Sequence edits in a minibinder against a DUF2442 domain-containing protein

The binder covers a mixed surface on its target, a DUF2442 domain-containing protein. Methionines near the target's N-terminus and a few aromatic and aliphatic side chains offer nonpolar contact, while its strands and loops present several acidic groups.

Target sequence: MDMPRINAVTPKAGTLLDIEWQNGTRSSVNLIGWIATGGDLLAPLKSEEVWKTATVEDFGATVEWAGDDLAIDAYHLSQIAEDQRNYTGEDLAKWQEELGLSNNEAADLVGVSLRTWKNYKAGQEISEAIKIILCASRRDPLIMHAHYRPRTTGRPRTAA

Starting sequence of the 64-residue minibinder: SREELERKIREAVDSDPEAREIYESIGDIEALTDEQLFALMTNDEATMRQRKIARKIVMIYLFG

Modelled complex:
């Protein structure tokens, strides 16, 4: 079981948290979505005074704040970190290969032109919307079931 | 040792009736698979407090 464990955390401005993992890697996460969806139970974390109390507990399995049951597990944190990290052109190429998509099909799935897709794989920064599509498609097969449009070979359209 | 691990777990739970109840509900922790231990720590249907208690117990067992 690949249970992630945390070595250190550093609370930053707002709901930002820097994480040093025990394997030596580092992450920076924004927990605003987790806190907001937690409603009244997590509302104390909006206070800078409470936020700054972040500590690592349970042998690296927990981040805990001062208060009543204000905690998030390392696995949940690792999932948020993976979804929020910067994605490189190599990440996009790997994603495309894992899903078996041609360049045209990948461009169609994320809603961009073929040229734009190739620019992303070459290193151009992608939008948050595209990153959400990449992350969701790896976890939920319904994304491919509902949105994948297989392409047959065809000529590019000439300019009108 | 197993005797030392059980002592550490009991020290963590004996002062808290809810923690003791959760420990008892786990039953024989040594009989649980890694997947079952992981599920205890990440159970989305449990309250945050219940998950935190379960996580503490499991982590003491694994690393304590």

In the starting complex, binder helix 3 lies against target M1, M3 and Y75. Binder helix 4 runs from target L42 and D69, past the strand residues A61, T62, E64 and D73, to the loop residues D58, F59 and R5. All structures and binding outcomes here are computational predictions, not measurements. Each step edits the best design so far, called the parent sequence, and is compared with it.

Step 1. R55K/G64R alters helix 4 and the binder's last residue. R55 packs against target A61, T62 and D73 and hydrogen-bonds to T62, while G64 only grazes target F59. The R55K/G64R form is predicted to grip the target far less tightly and is not kept. It has no reliable placement on the target. Lysine retains the charge but lacks arginine's broad hydrogen-bonding group, and arginine at position 64 adds bulk and charge, so either edit could be responsible.

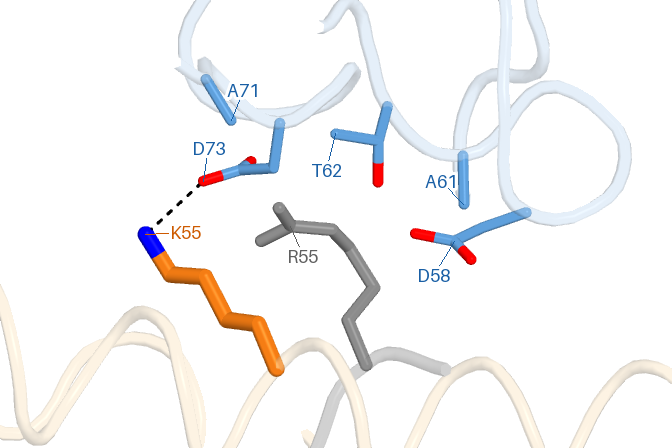
Binder edit R55K is shown near target A61, T62 and D73, with the old side chain in gray, the new one in orange and target residues in blue. These views use one predicted model apiece and draw its polar contacts as dashes; the text goes by what most predictions agree on, which may be fewer bonds.

Step 2. E35V/F63V replaces E35 in helix 3, which rests on target M1, and F63 in helix 4, which contacts target R5 and F59. Computed against the parent sequence, the outcome is strongly negative for binding, and the pair is dropped. The bound arrangement is too uncertain to assign contacts. Valine covers less surface than an aromatic ring and is a modest helix former, but the two edits cannot be judged separately.

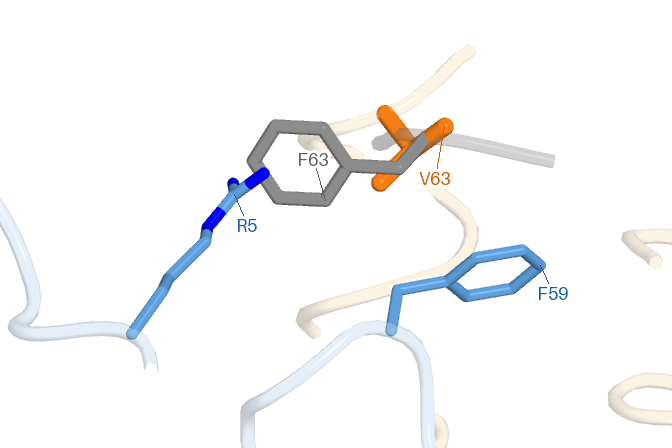
Binder edit F63V is shown with target R5 and F59.

Step 3. I60S puts a small polar residue at a helix 4 position that only brushes target F59. This edit leaves predicted binding about as it is, and the parent sequence stands. S60 keeps the marginal contact, while binder M41 gains contact with target M1 and binder K56 gains a salt bridge to target E64. The isoleucine side chain probably contributes little to the interface.

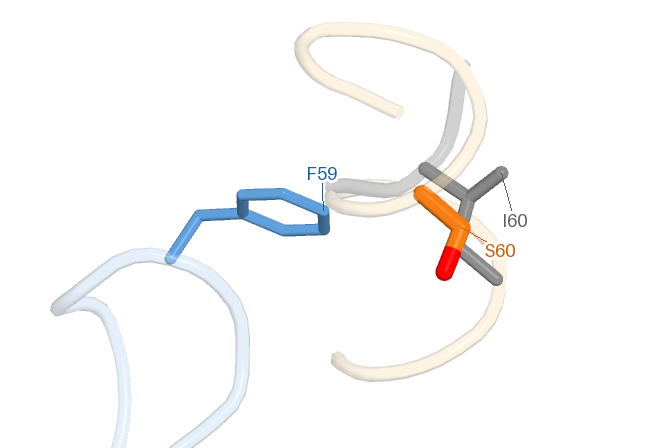
Binder edit I60S is shown beside target F59.

Step 4. V13T/F63Y changes V13 in helix 1, which makes no persistent target contact, and F63, which lies against target R5 and F59. Against the parent sequence, the variant wins on predicted affinity by a large margin, and both edits are carried forward. T13 also lacks a persistent contact, Y63 keeps both partners, and binder R55 loses its packing against target T62. Tyrosine preserves the ring and adds a hydroxyl that may suit the polar surroundings of target R5. However, no new contact explains the gain, and neither edit can be credited alone.

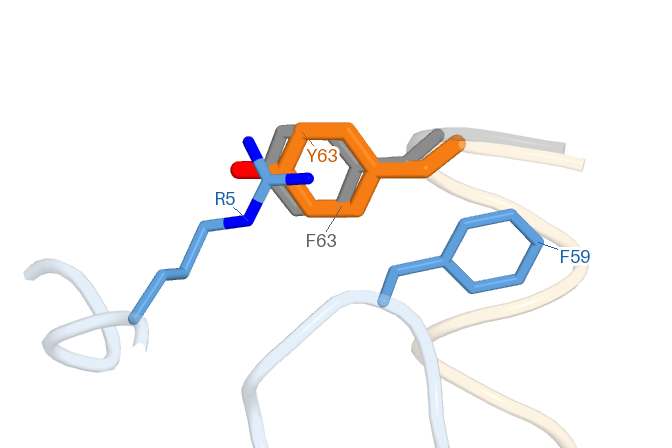
Binder edit F63Y is shown with target R5 and F59.

Step 5. F38Y adds a hydroxyl to the helix 3 ring that sits among target M1, D2, M3 and Y75. The variant is predicted to engage the target much less strongly than the parent sequence does, so F38 stays. No well-defined complex emerges. The site probably favors a wholly nonpolar ring, since a hydroxyl needs extra room and is costly to bury without a hydrogen-bond partner.

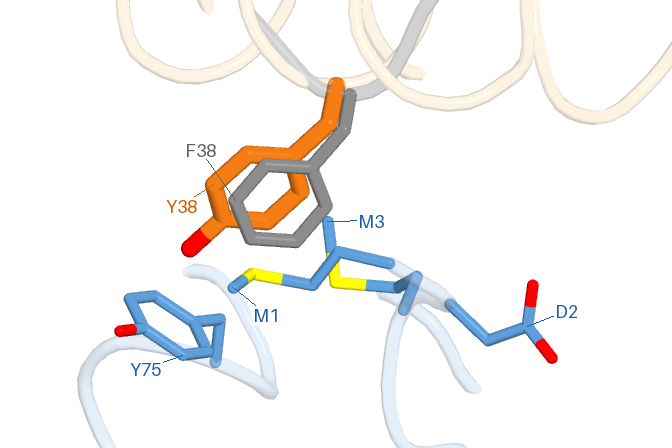
Binder edit F38Y is overlaid on the parent pose, with target M1, D2, M3 and Y75.

Step 6. K56E reverses the charge of a helix 4 lysine that packs against target D58 and forms a salt bridge with it. With this edit, the binder is expected to bind far more loosely, and the parent sequence is retained. The variant cannot be placed with confidence. The likely cause is that an attraction to target D58 becomes a repulsion between two carboxylates.

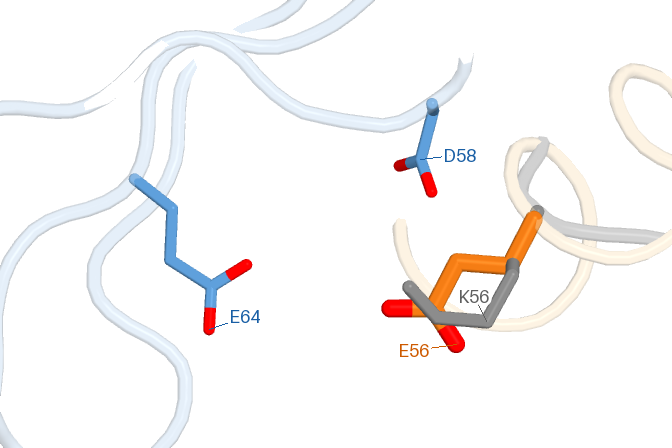
Binder edit K56E is overlaid on the parent pose, with target D58 and E64.

Step 7. R49H replaces a helix 4 arginine that lies against target D69 and pairs with its charge. The R49H form grips the target less tightly in the prediction and is set aside. H49 still contacts D69, with a hydrogen bond in place of the salt bridge. Binder R55 regains packing against target T62, but binder T42 and M48 lose their contacts with target Y75 and L42, respectively. The shorter, mostly neutral histidine appears to be only a partial substitute for arginine.

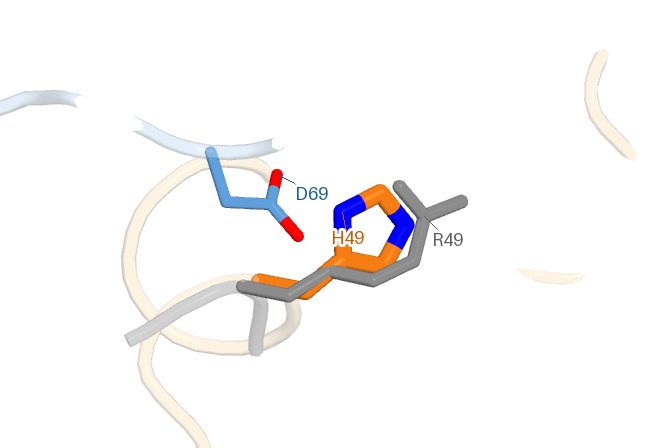
Binder edit R49H is shown with target D69.

Step 8. F38Y/Y63F exchanges the ring types at two binder positions. F38 contacts target M1, D2, M3 and Y75, and Y63 contacts target R5 and F59. The computed outcome relative to the parent sequence is strongly negative for binding, and neither edit is kept. Y38 holds on to M1 and M3 but loses D2 and Y75, whereas F63 retains both partners. This agrees with a poor fit for tyrosine at position 38, although the reversion at 63 may also contribute.

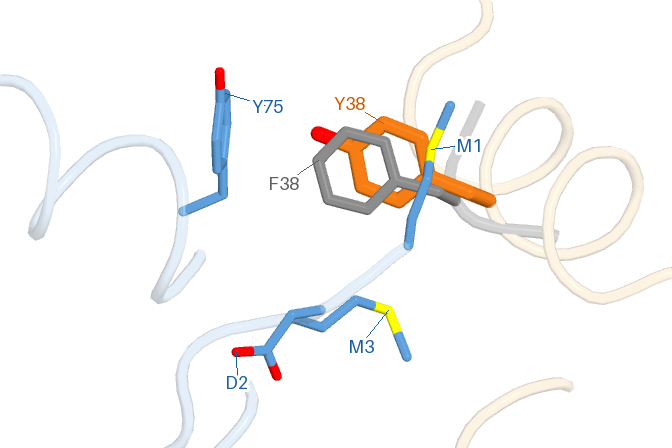
Binder edit F38Y is shown with target M1, D2, M3 and Y75.

Step 9. M48S shortens the helix 4 side chain that rests on target L42. This edit greatly weakens predicted binding and is discarded. No dependable bound structure is obtained. Serine is probably too short and polar to replace the hydrophobic contact between methionine and leucine.

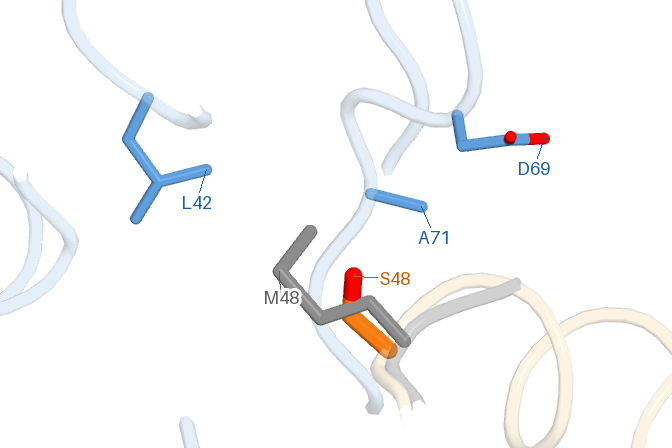
Binder edit M48S is overlaid on the parent pose, with target L42, D69 and A71.

Step 10. K56H places histidine where the binder's lysine forms a salt bridge with target D58. Against the parent sequence, the variant loses heavily on predicted affinity, and K56 remains. Its position on the target is unresolved. Histidine is shorter than lysine and largely uncharged at neutral pH, which suggests that losing the ion pair is damaging even without charge reversal.

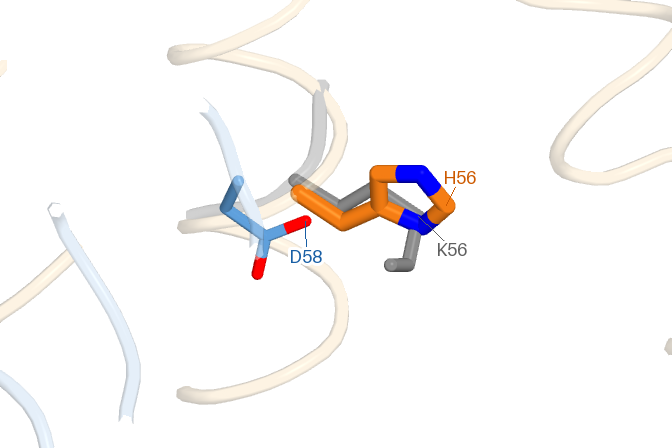
Binder edit K56H is overlaid on the parent pose, with target D58.

Step 11. I60L/G64Y edits two binder residues that each make only glancing contact with target F59. The variant is modelled as engaging the target far less strongly than the parent sequence and is not adopted. Its contacts cannot be assigned reliably. The earlier tolerance of serine at position 60 points toward the large ring at 64 as the cause, but an effect of leucine is not excluded.

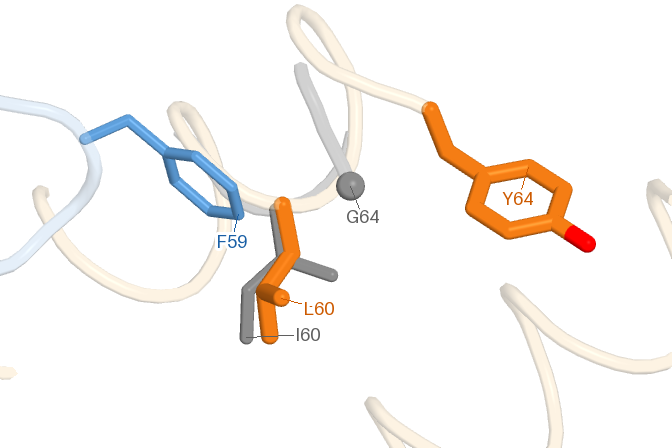
Binder edits I60L/G64Y are overlaid on the parent pose, with target F59.

Step 12. S25L replaces a helix 2 serine that has no lasting contact with the target. With this edit, the binder is predicted to bind more tightly, and the variant becomes the parent sequence. L25 has no lasting target contact either, so the contacts do not explain the gain. Leucine favors helices more than serine does and may stabilize the binder's own fold.

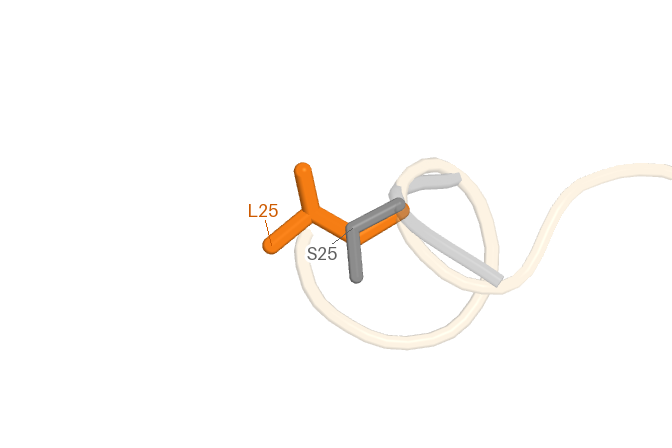
Binder edit S25L is shown, with no target residue close enough to be drawn.

Step 13. T42Y/M59F introduces two aromatic rings. T42 in helix 3 touches target Y75, and M59 in helix 4 lies across target D58, F59 and A61. The T42Y/M59F form is predicted to grip the target much less tightly and is dropped. It adopts no clear binding position. Tyrosine is much larger than threonine and phenylalanine is less flexible than methionine, so crowding at either site is plausible.

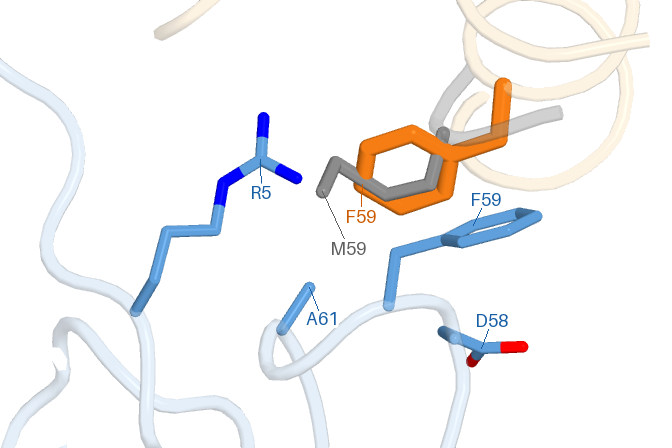
Binder edit M59F is shown with target R5, D58, F59 and A61.

Step 14. F38Y/M48P changes the binder ring that meets target M1, D2, M3 and Y75, together with the methionine that meets target L42. Computed against the parent sequence, the result is sharply negative for binding, and the pair is not carried forward. The geometry of the complex is uncertain. F38Y is already unfavorable alone, and proline may add to the loss by removing the methionine contact and distorting helix 4.

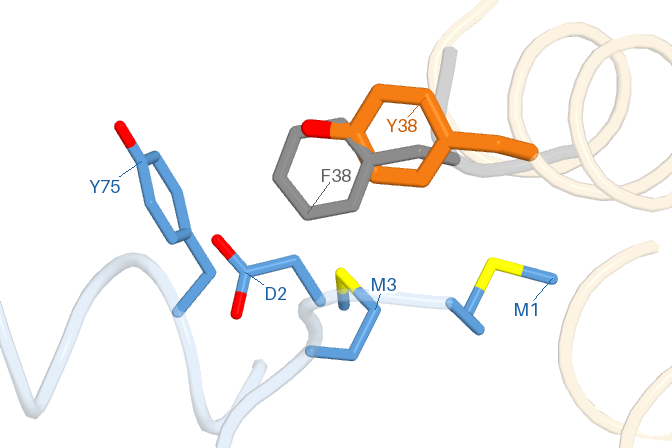
Binder edit F38Y is shown among target M1, D2, M3 and Y75.

Step 15. K56A trims the binder lysine paired with target D58 to a methyl side chain. This helix 4 edit greatly weakens modelled binding, leaving the parent sequence unchanged. No trustworthy placement results. Alanine suits a helix and is unlikely to clash, so the simplest explanation for the glutamate, histidine and alanine results is the loss of a positive charge that reaches D58.

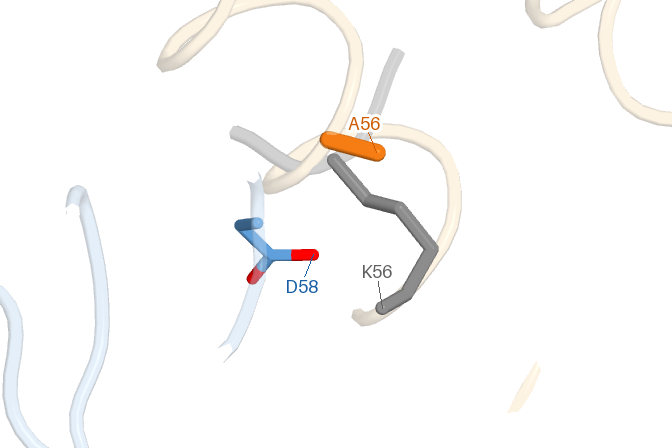
Binder edit K56A is shown with target D58.

Step 16. G64R, now on its own, replaces the binder's terminal glycine, which lightly touches target F59. Against the parent sequence, the variant loses by a wide margin on predicted affinity, and glycine is retained. No reliable complex is available, and the slight original contact does not explain so large an effect. The terminus may need glycine's small size or backbone freedom, which would also fit step 11. The loss in step 1 therefore cannot be assigned to R55K.

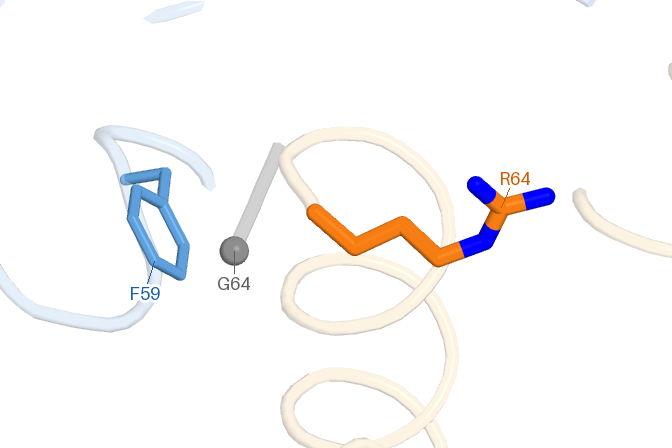
Binder edit G64R is overlaid on the parent pose, with target F59.

Step 17. K52E reverses the charge of the helix 4 lysine that forms salt bridges with target E64 and D69. The variant is predicted to engage the target far less strongly than the parent sequence and is not kept. Its bound position is poorly defined. Glutamate cannot maintain either bridge and is probably repelled by both acidic groups.

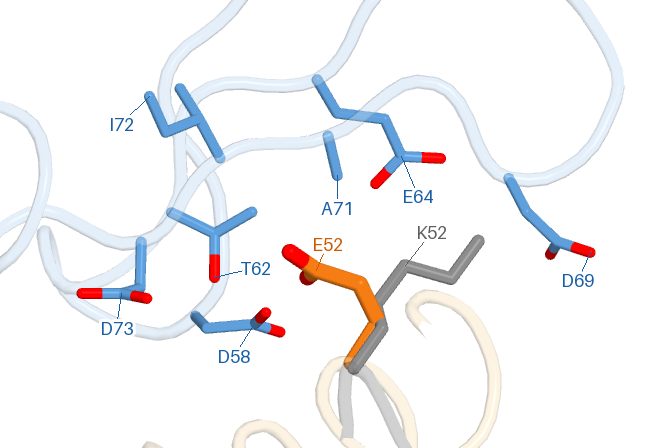
Binder edit K52E is shown with target residues including E64, D69 and D73.

The best design overall carries V13T/S25L/F63Y. Its predicted binding is far better than that of the starting design, and its interface is modelled with confidence.

Final sequence: SREELERKIREATDSDPEAREIYELIGDIEALTDEQLFALMTNDEATMRQRKIARKIVMIYLYG

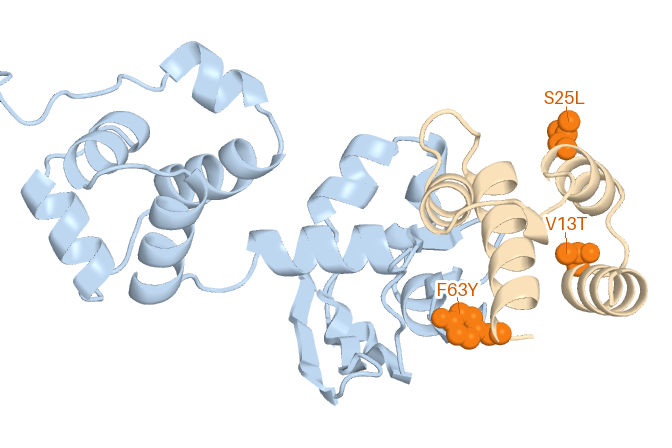
The whole final complex is shown with the target in pale blue, the binder in pale orange and the side chains that differ from the start as orange spheres.

For this target, the predictions favor long, positively charged side chains along binder helix 4. R49 pairs with target D69, K52 with target E64 and D69, and K56 with target D58. Binder R55 forms a salt bridge with target D73 and a hydrogen bond with target T62, although no edit tests it alone. Acidic residues at 52 or 56, histidine at 49 or 56 and alanine at 56 are all disfavored.

Around these charges, the predictions favor closely fitted nonpolar contacts, notably phenylalanine at binder position 38 against the target's N-terminus and Y75, and methionine at 48 against target L42. Binder M41, T42 and M59 complete the packing, along with an aromatic ring at 63 against target R5 and F59. Tyrosine is favored there in combination with T13, and leucine is favored at 25, away from the interface. Position 60 tolerates serine. The remaining changes to avoid are a ring hydroxyl at 38, a small polar residue at 48, aromatic rings at 42 and 59 together, and a bulky replacement for the terminal glycine.